# Reading mutations in a minibinder against a Plantibacter protein

The starting design is a 66-residue minibinder that lays its second and third helices against the target, a helix-turn-helix domain-containing protein from Plantibacter. It covers hydrophobic target residues such as Leu17, Phe26, Leu33 and Tyr95, and forms salt bridges with the target's Glu34 and Arg96.

Target: MPRVARPKLSDDARSALATLGEPVNFAILSRLLEQGPLTRGRIAELVEVNRVTVQDHLETLRELGVIEAHPIQEPDGKRHRYEYVVLEQVVSERYRDLGVELGLDRSRPASK

Starting design: ETLEELERRYGGNPYFRQLFRIYRFADRFRRYVRRHGVRRSPELRGFVDQVVDRIRELMREFAAAQ

Computed backbone of the complex, before any changes:
Amino acid sequence: MPRVARPKLSDDARSALATLGEPVNFAILSRLLEQGPLTRGRIAELVEVNRVTVQDHLETLRELGVIEAHPIQEPDGKRHRYEYVVLEQVVSERYRDLGVELGLDRSRPASK
Amino acid sequence: ETLEELERRYGGNPYFRQLFRIYRFADRFRRYVRRHGVRRSPELRGFVDQVVDRIRELMREFAAAQ
């Protein structure tokens, strides 16, 4: 068969993980992995994208469960701000599920 | 051919674009784990390597079938 063979990934696994690699999402997640926790405003500065757009992407990432918002205690007590963090365990579980679907052996963590 | 060259040639294809996005984040997460260690699940480092390698294989298989 010289035709393209379909890769062996479920549509759900592929879609969820591909969303993490969308260019703006990827930039956000990369900064959170390296420098987190970070506020929305700081994220917007670092990725050079306006705050409204960053908020939309943060909402998507929260819906996927890969980031979490933690309230920050402000000195004046009047502001409600949040810091965002990557939930490494959730990201890891998505890759574990993907790996099982691909037939990878989870009992051999140092494969090769 | 490098994966960047493949992305340039096939990045307009929706299927390949999804694979490349998966690869991009998986490889970034792998590098983070290697640099800092996964404090909660240290055994995952080798598994993440396997996932990255397998996704790379899928992208090359797609390109070879074109």

All structures and binding effects here are computed predictions, not laboratory measurements. Each design mutates the parent, the best binder so far, and is compared with it.

## Phe25 to Val

Q: Is Phe25 to Val predicted to hurt the binder's grip?

A: Yes, greatly. On helix 2, Phe25 rests against target Leu20, Phe26, Val91 and Tyr95. Valine leaves no reliable binding pose, suggesting that this parent depends on the ring's reach.

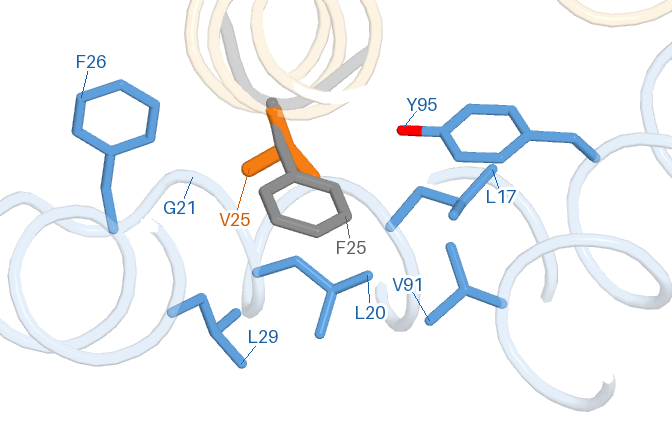
Phe25 to Val, overlaid on the parent's pose near target Phe26 and Tyr95, with the old side chain gray, the new orange and target residues blue. Dashes in these pictures mark polar contacts in a single prediction; a bond that most other predictions lack is treated as absent in the text.

## Phe47 to Gln

Q: Would ordering Phe47 to Gln give me a better predicted binder?

A: No, a worse one. On helix 3, Phe47 meets target Tyr95, Arg96, Gly99 and Leu104. The mutant's placement is uncertain; long, polar glutamine may fit this patch poorly.

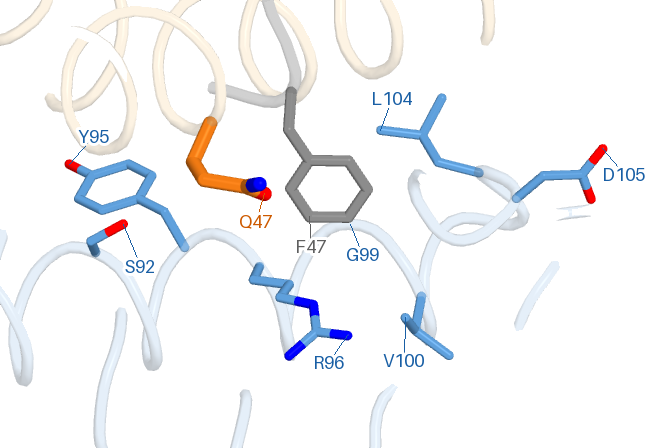
Phe47 to Gln beside target Tyr95, Arg96 and Leu104.

## Tyr32 to Phe

Q: Is Tyr32 to Phe predicted to bind better than the parent, worse, or the same?

A: Worse. Helix 2's Tyr32 touches target Leu33 and hydrogen-bonds to target Glu88. Removing just its hydroxyl leaves no dependable pose, so that bond probably matters.

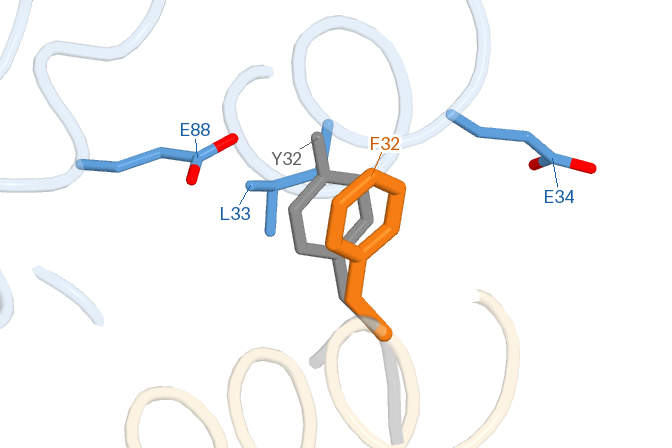
Tyr32 to Phe, overlaid on the parent's pose near target Leu33 and Glu88.

## Ala26 to Phe

Q: Would Ala26 to Phe weaken predicted binding?

A: Yes, severely. The binder's Ala26, on helix 2, sits against target Tyr95 and hydrogen-bonds to it through the backbone. A bulky ring probably cannot fit, and no clear pose emerges.

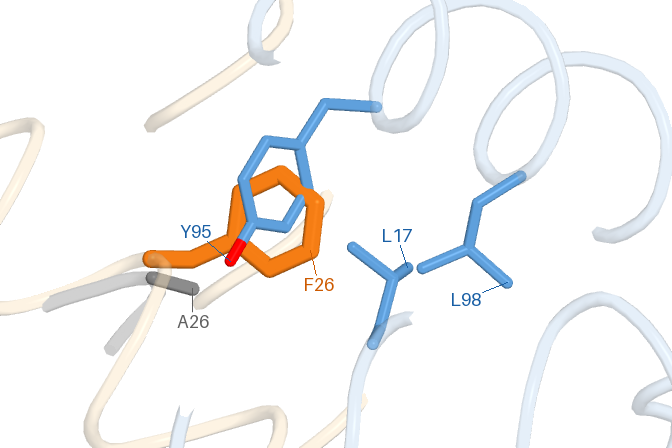
Ala26 to Phe, overlaid on the parent's pose near target Tyr95.

## Arg21 to Ser

Q: Should I expect a better binder from Arg21 to Ser?

A: Yes, the prediction improves, making this the parent. On helix 2, arginine touches target Ala18, Gly21 and Glu22; serine gives up Glu22. A small residue may sit more easily against the flat alanine and glycine surface.

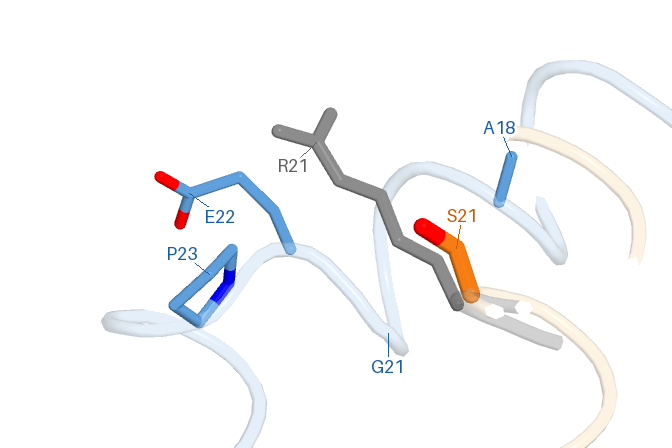
Arg21 to Ser facing target Ala18, Gly21 and Glu22.

## Phe25 to Leu and Glu61 to Pro

Q: How does Phe25 to Leu with Glu61 to Pro compare with the parent?

A: Predicted binding is far worse, with no settled pose. The binder's Phe25 contacts target Leu17, Leu20, Val91 and Tyr95, while its Glu61 grazes target Ala5. Leucine may pack differently, or proline may disrupt helix 3; their effects cannot be separated.

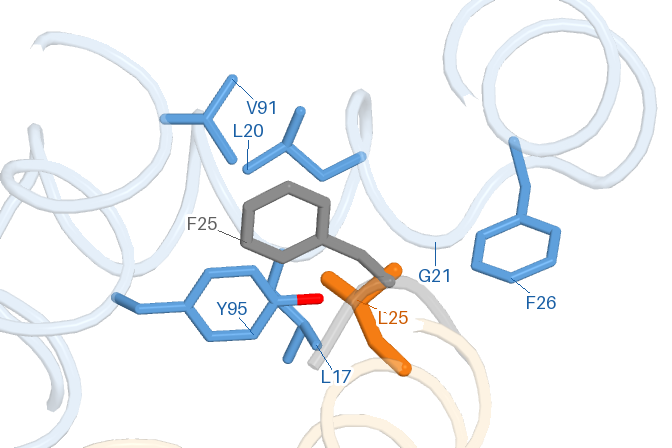
Phe25 to Leu among target Leu17, Leu20 and Tyr95.

## Phe47 to Ile

Q: Would Phe47 to Ile loosen the modelled grip?

A: No, it improves it and is carried forward. Isoleucine keeps target Arg96 and trades target Gly99 and Leu104 for Ser92 and Tyr95. The binder shifts, bringing its Phe29 onto target Phe26 and its Gln18 off target Arg14. A more compact side chain may permit better seating.

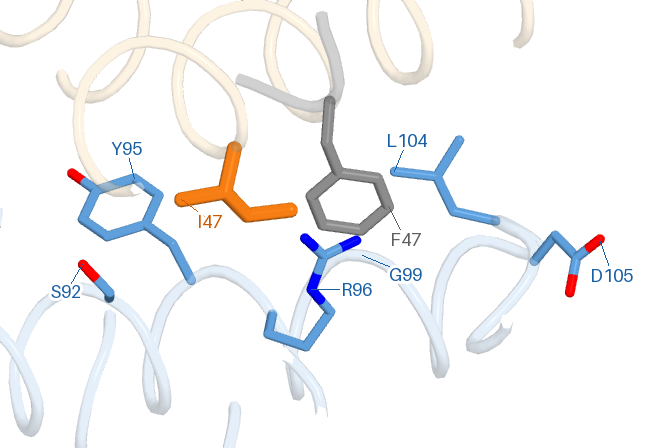
Phe47 to Ile near target Ser92, Tyr95 and Arg96.

## Val51 to Thr

Q: Would ordering Val51 to Thr improve predicted binding?

A: No, it is much worse, and the pose becomes uncertain. Helix 3's Val51 lies against target Tyr95 and Leu98. Threonine is similar in shape, so burying its hydroxyl is the likely cost.

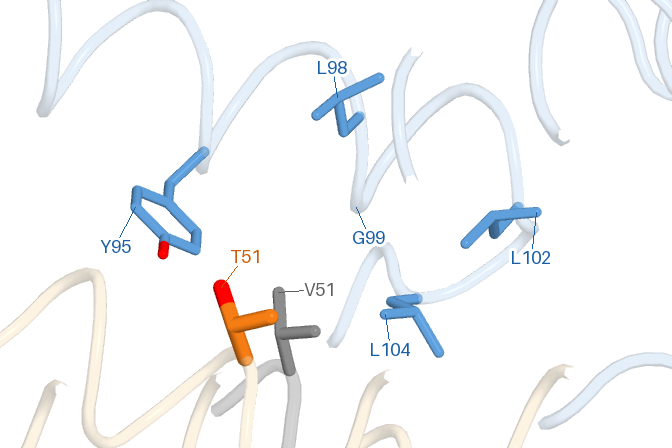
Val51 to Thr against target Tyr95 and Leu98.

## Arg40 to Pro and Arg54 to Gln

Q: Is Arg40 to Pro with Arg54 to Gln better, worse, or the same?

A: Far worse in the prediction, with no trustworthy pose. The binder's loop residue Arg40 hydrogen-bonds to target Leu33's backbone, and helix 3's Arg54 to target Leu102's. This design alone cannot apportion the loss.

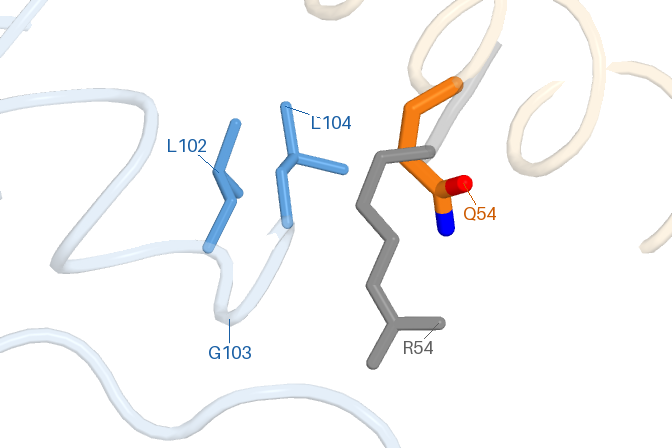
Arg54 to Gln near target Leu102 and Leu104.

## Arg54 to Gln

Q: Is Arg54 to Gln alone expected to hurt binding?

A: Yes, badly, even without the proline, and the pose is again unresolved. Besides its hydrogen bond, arginine lies along target Leu102 and Leu104. Shorter, neutral glutamine probably serves the backbone carbonyls at this target helix's end less well.

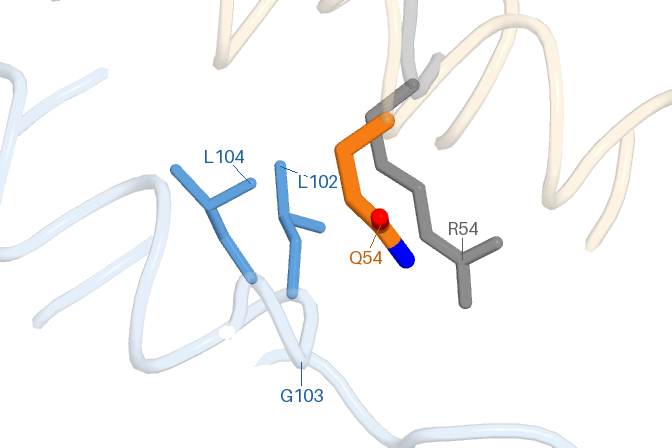
Arg54 to Gln beside target Leu102, Gly103 and Leu104.

## Tyr15 to Phe and Gln50 to Arg

Q: Would Tyr15 to Phe with Gln50 to Arg give me a better predicted binder?

A: No, a far worse one. Either ring on helix 2 meets target Arg6 and Pro7. On helix 3, glutamine brushes target Leu104 and Arg108, arginine only Leu104. Binder Phe62 loses target Arg6, but these modest changes do not explain the drop.

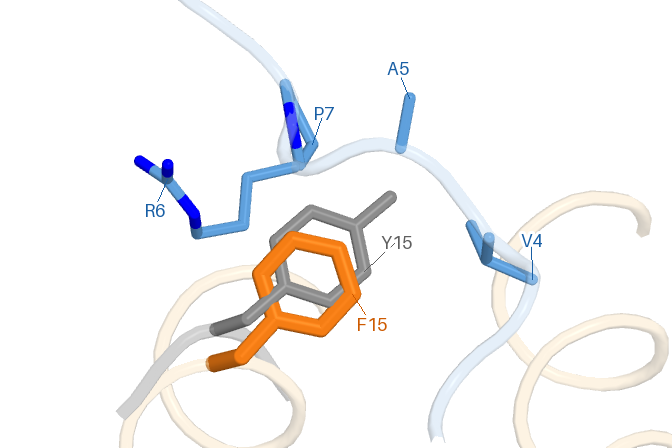
Tyr15 to Phe beside target Arg6 and Pro7.

## Arg40 to Ile and Glu43 to Asp

Q: Where does Arg40 to Ile with Glu43 to Asp stand against the parent?

A: It is predicted to bind better, and both mutations are kept. Isoleucine loses the backbone hydrogen bond but stays against target Leu33. On helix 3, glutamate sits near the like-charged target Glu93, whereas aspartate hydrogen-bonds to target Ser92 and forms a salt bridge with target Arg96. Either hydrophobic matching or charge pairing could be responsible.

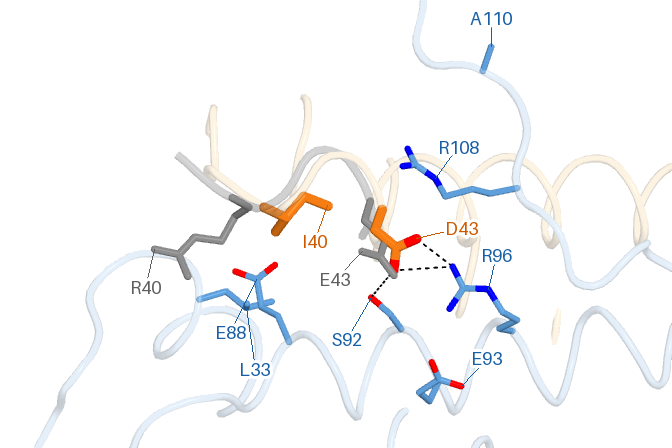
Arg40 to Ile and Glu43 to Asp near target Leu33, Ser92 and Arg96.

## Tyr32 to Asp

Q: Would Tyr32 to Asp hurt the computed grip?

A: Yes, it weakens it. Tyrosine now touches target Phe26 and Ser30 and hydrogen-bonds to target Glu34. Aspartate keeps only Phe26, and binder Ile40 and Asp43 also lose contacts. A short acid seems a poor partner for the glutamate.

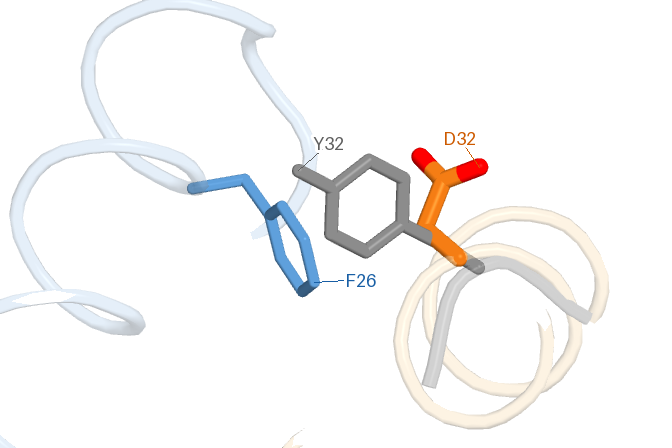
Tyr32 to Asp near target Phe26, with the parent overlaid on the new pose.

## Phe25 to Val

Q: Would ordering Phe25 to Val on this parent give a better predicted binder?

A: Yes, and it becomes the parent. Valine keeps target Leu17, Leu20 and Gly21 but releases target Phe26 and Tyr95, while binder Phe29 gains Tyr95. The same mutation fares very badly in the starting design; the intervening mutations and shifted pose may make the ring dispensable.

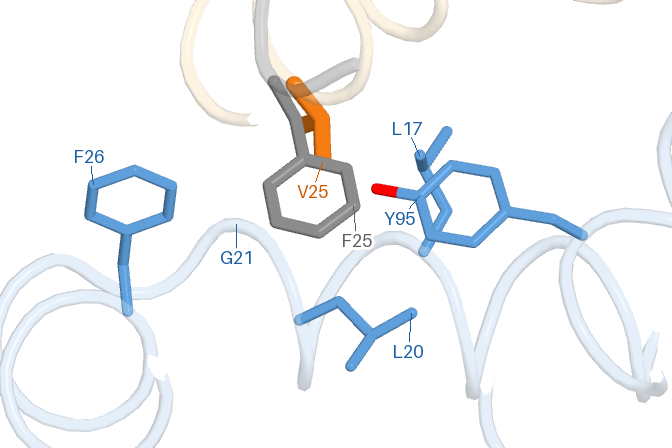
Phe25 to Val against target Leu17, Leu20 and Gly21.

## Leu19 to Phe

Q: Is predicted binding with Leu19 to Phe better, worse, or the same?

A: About the same, so the parent stays. On helix 2, leucine skims target Leu102, while phenylalanine reaches target Pro7, Leu9 and Leu102. Binder Tyr15 loses target Pro7, perhaps offsetting the gain.

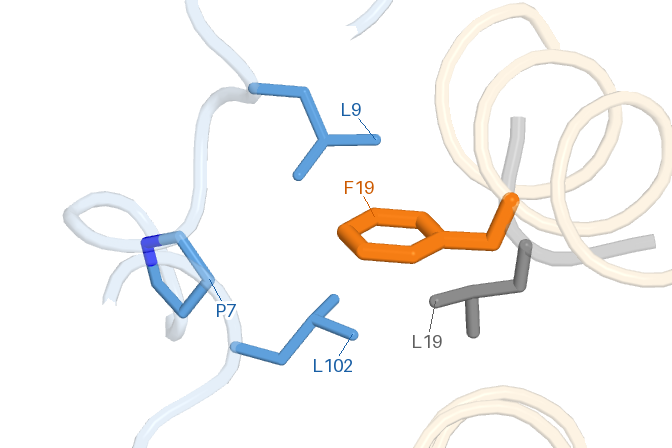
Leu19 to Phe among target Pro7, Leu9 and Leu102.

## Ile47 to Asn

Q: Is Ile47 to Asn expected to weaken binding?

A: No, it should hold roughly steady, and isoleucine stays. Both residues contact target Tyr95 and Arg96. Asparagine adds hydrogen bonds to target Ser92, which may compensate for its polarity, while binder Ser41 loses a bond to target Glu88.

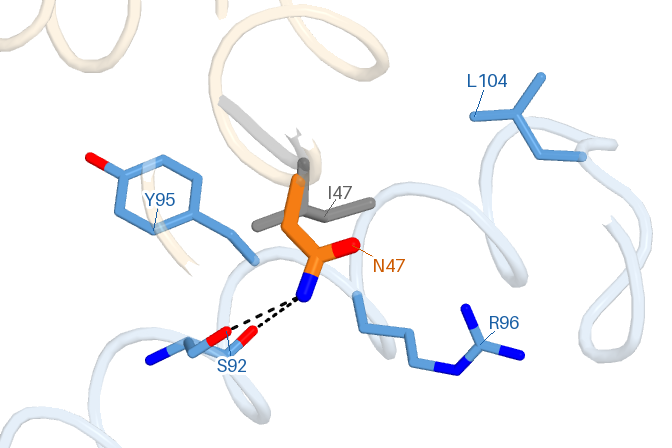
Ile47 to Asn near target Ser92, Tyr95 and Arg96.

## Leu44 to Glu and Val48 to Trp

Q: Should I expect a better binder from Leu44 to Glu with Val48 to Trp?

A: No, the prediction is far worse, with no convincing pose. On helix 3, Leu44 nestles against target Glu88, Val91 and Ser92, and Val48 against target Tyr95. Charge repulsion, tryptophan's bulk or both could be responsible.

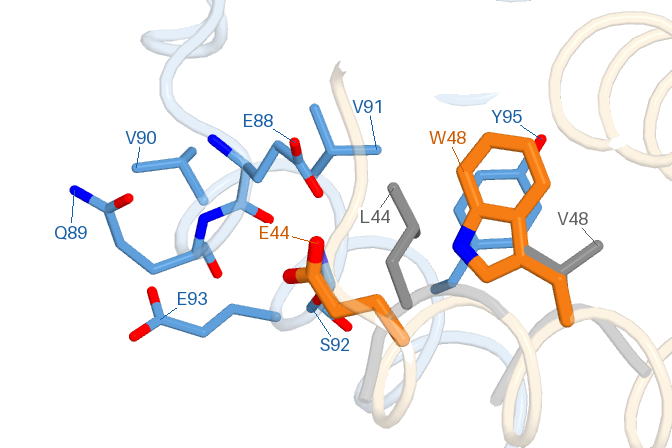
Leu44 to Glu and Val48 to Trp, overlaid on the parent's pose near target Glu88 and Tyr95.

## Arg28 to Asn

Q: How does Arg28 to Asn compare in predicted binding?

A: About the same, and it is not kept. Helix 2's Arg28 leans on target Phe26, which asparagine scarcely reaches, so this contact seems to contribute little.

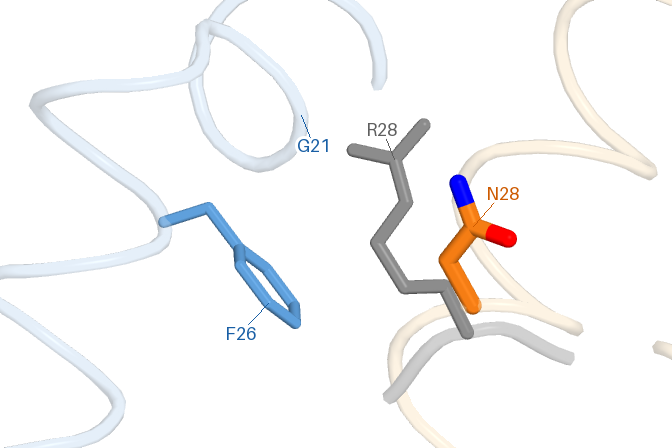
Arg28 to Asn near target Gly21 and Phe26.

## Gln66 to Asp

Q: Would Gln66 to Asp hurt the modelled grip?

A: No, it holds about steady, and the parent stays. Neither residue makes lasting target contact from the binder's C-terminus.

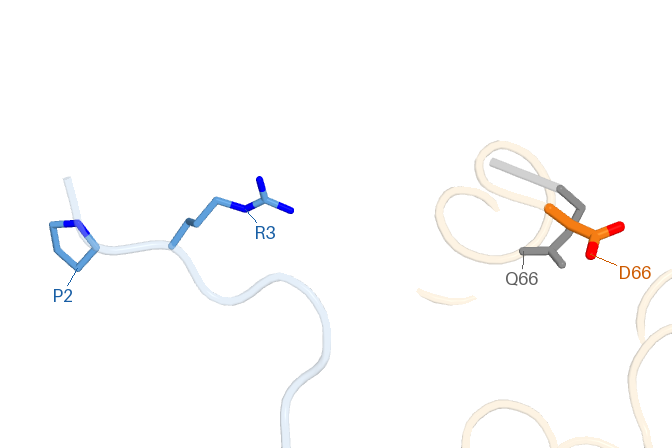
Gln66 to Asp with target Pro2 and Arg3.

## What this target wants

The best design carries Arg21 to Ser, Phe25 to Val, Arg40 to Ile, Glu43 to Asp and Phe47 to Ile. It is predicted to bind far better than the start, with a confidently modelled interface.

Final design: ETLEELERRYGGNPYFRQLFSIYRVADRFRRYVRRHGVRISPDLRGIVDQVVDRIRELMREFAAAQ

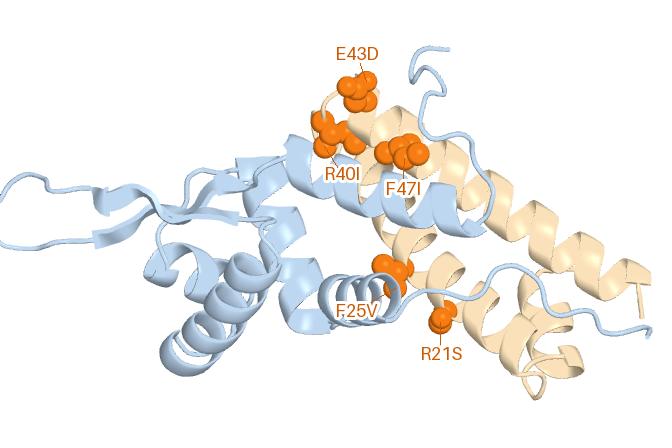
The final complex, with the target pale blue, the binder pale orange and side chains that differ from the start as orange spheres.

On the binder's helix 2, the predictions favor small residues at 21 and 26, and a tyrosine at 32 that can hydrogen-bond to a target glutamate. Valine at 25 suits target Leu17 and Leu20, but is favored only in the parent carrying the other retained mutations.

On helix 3, they favor compact hydrophobic residues around target Val91 and Tyr95: binder Leu44, Ile47, Val48 and Val51, with asparagine tolerated at 47. They also favor binder Arg54 reaching target Leu102's backbone and, as a pair, binder Ile40 against target Leu33 with Asp43 facing target Arg96.

The predictions argue against bulk at binder position 26, phenylalanine or aspartate at 32, glutamine at 47 or 54, and a hydroxyl at 51. The mutations tried at 19, 28 and 66 make little predicted difference.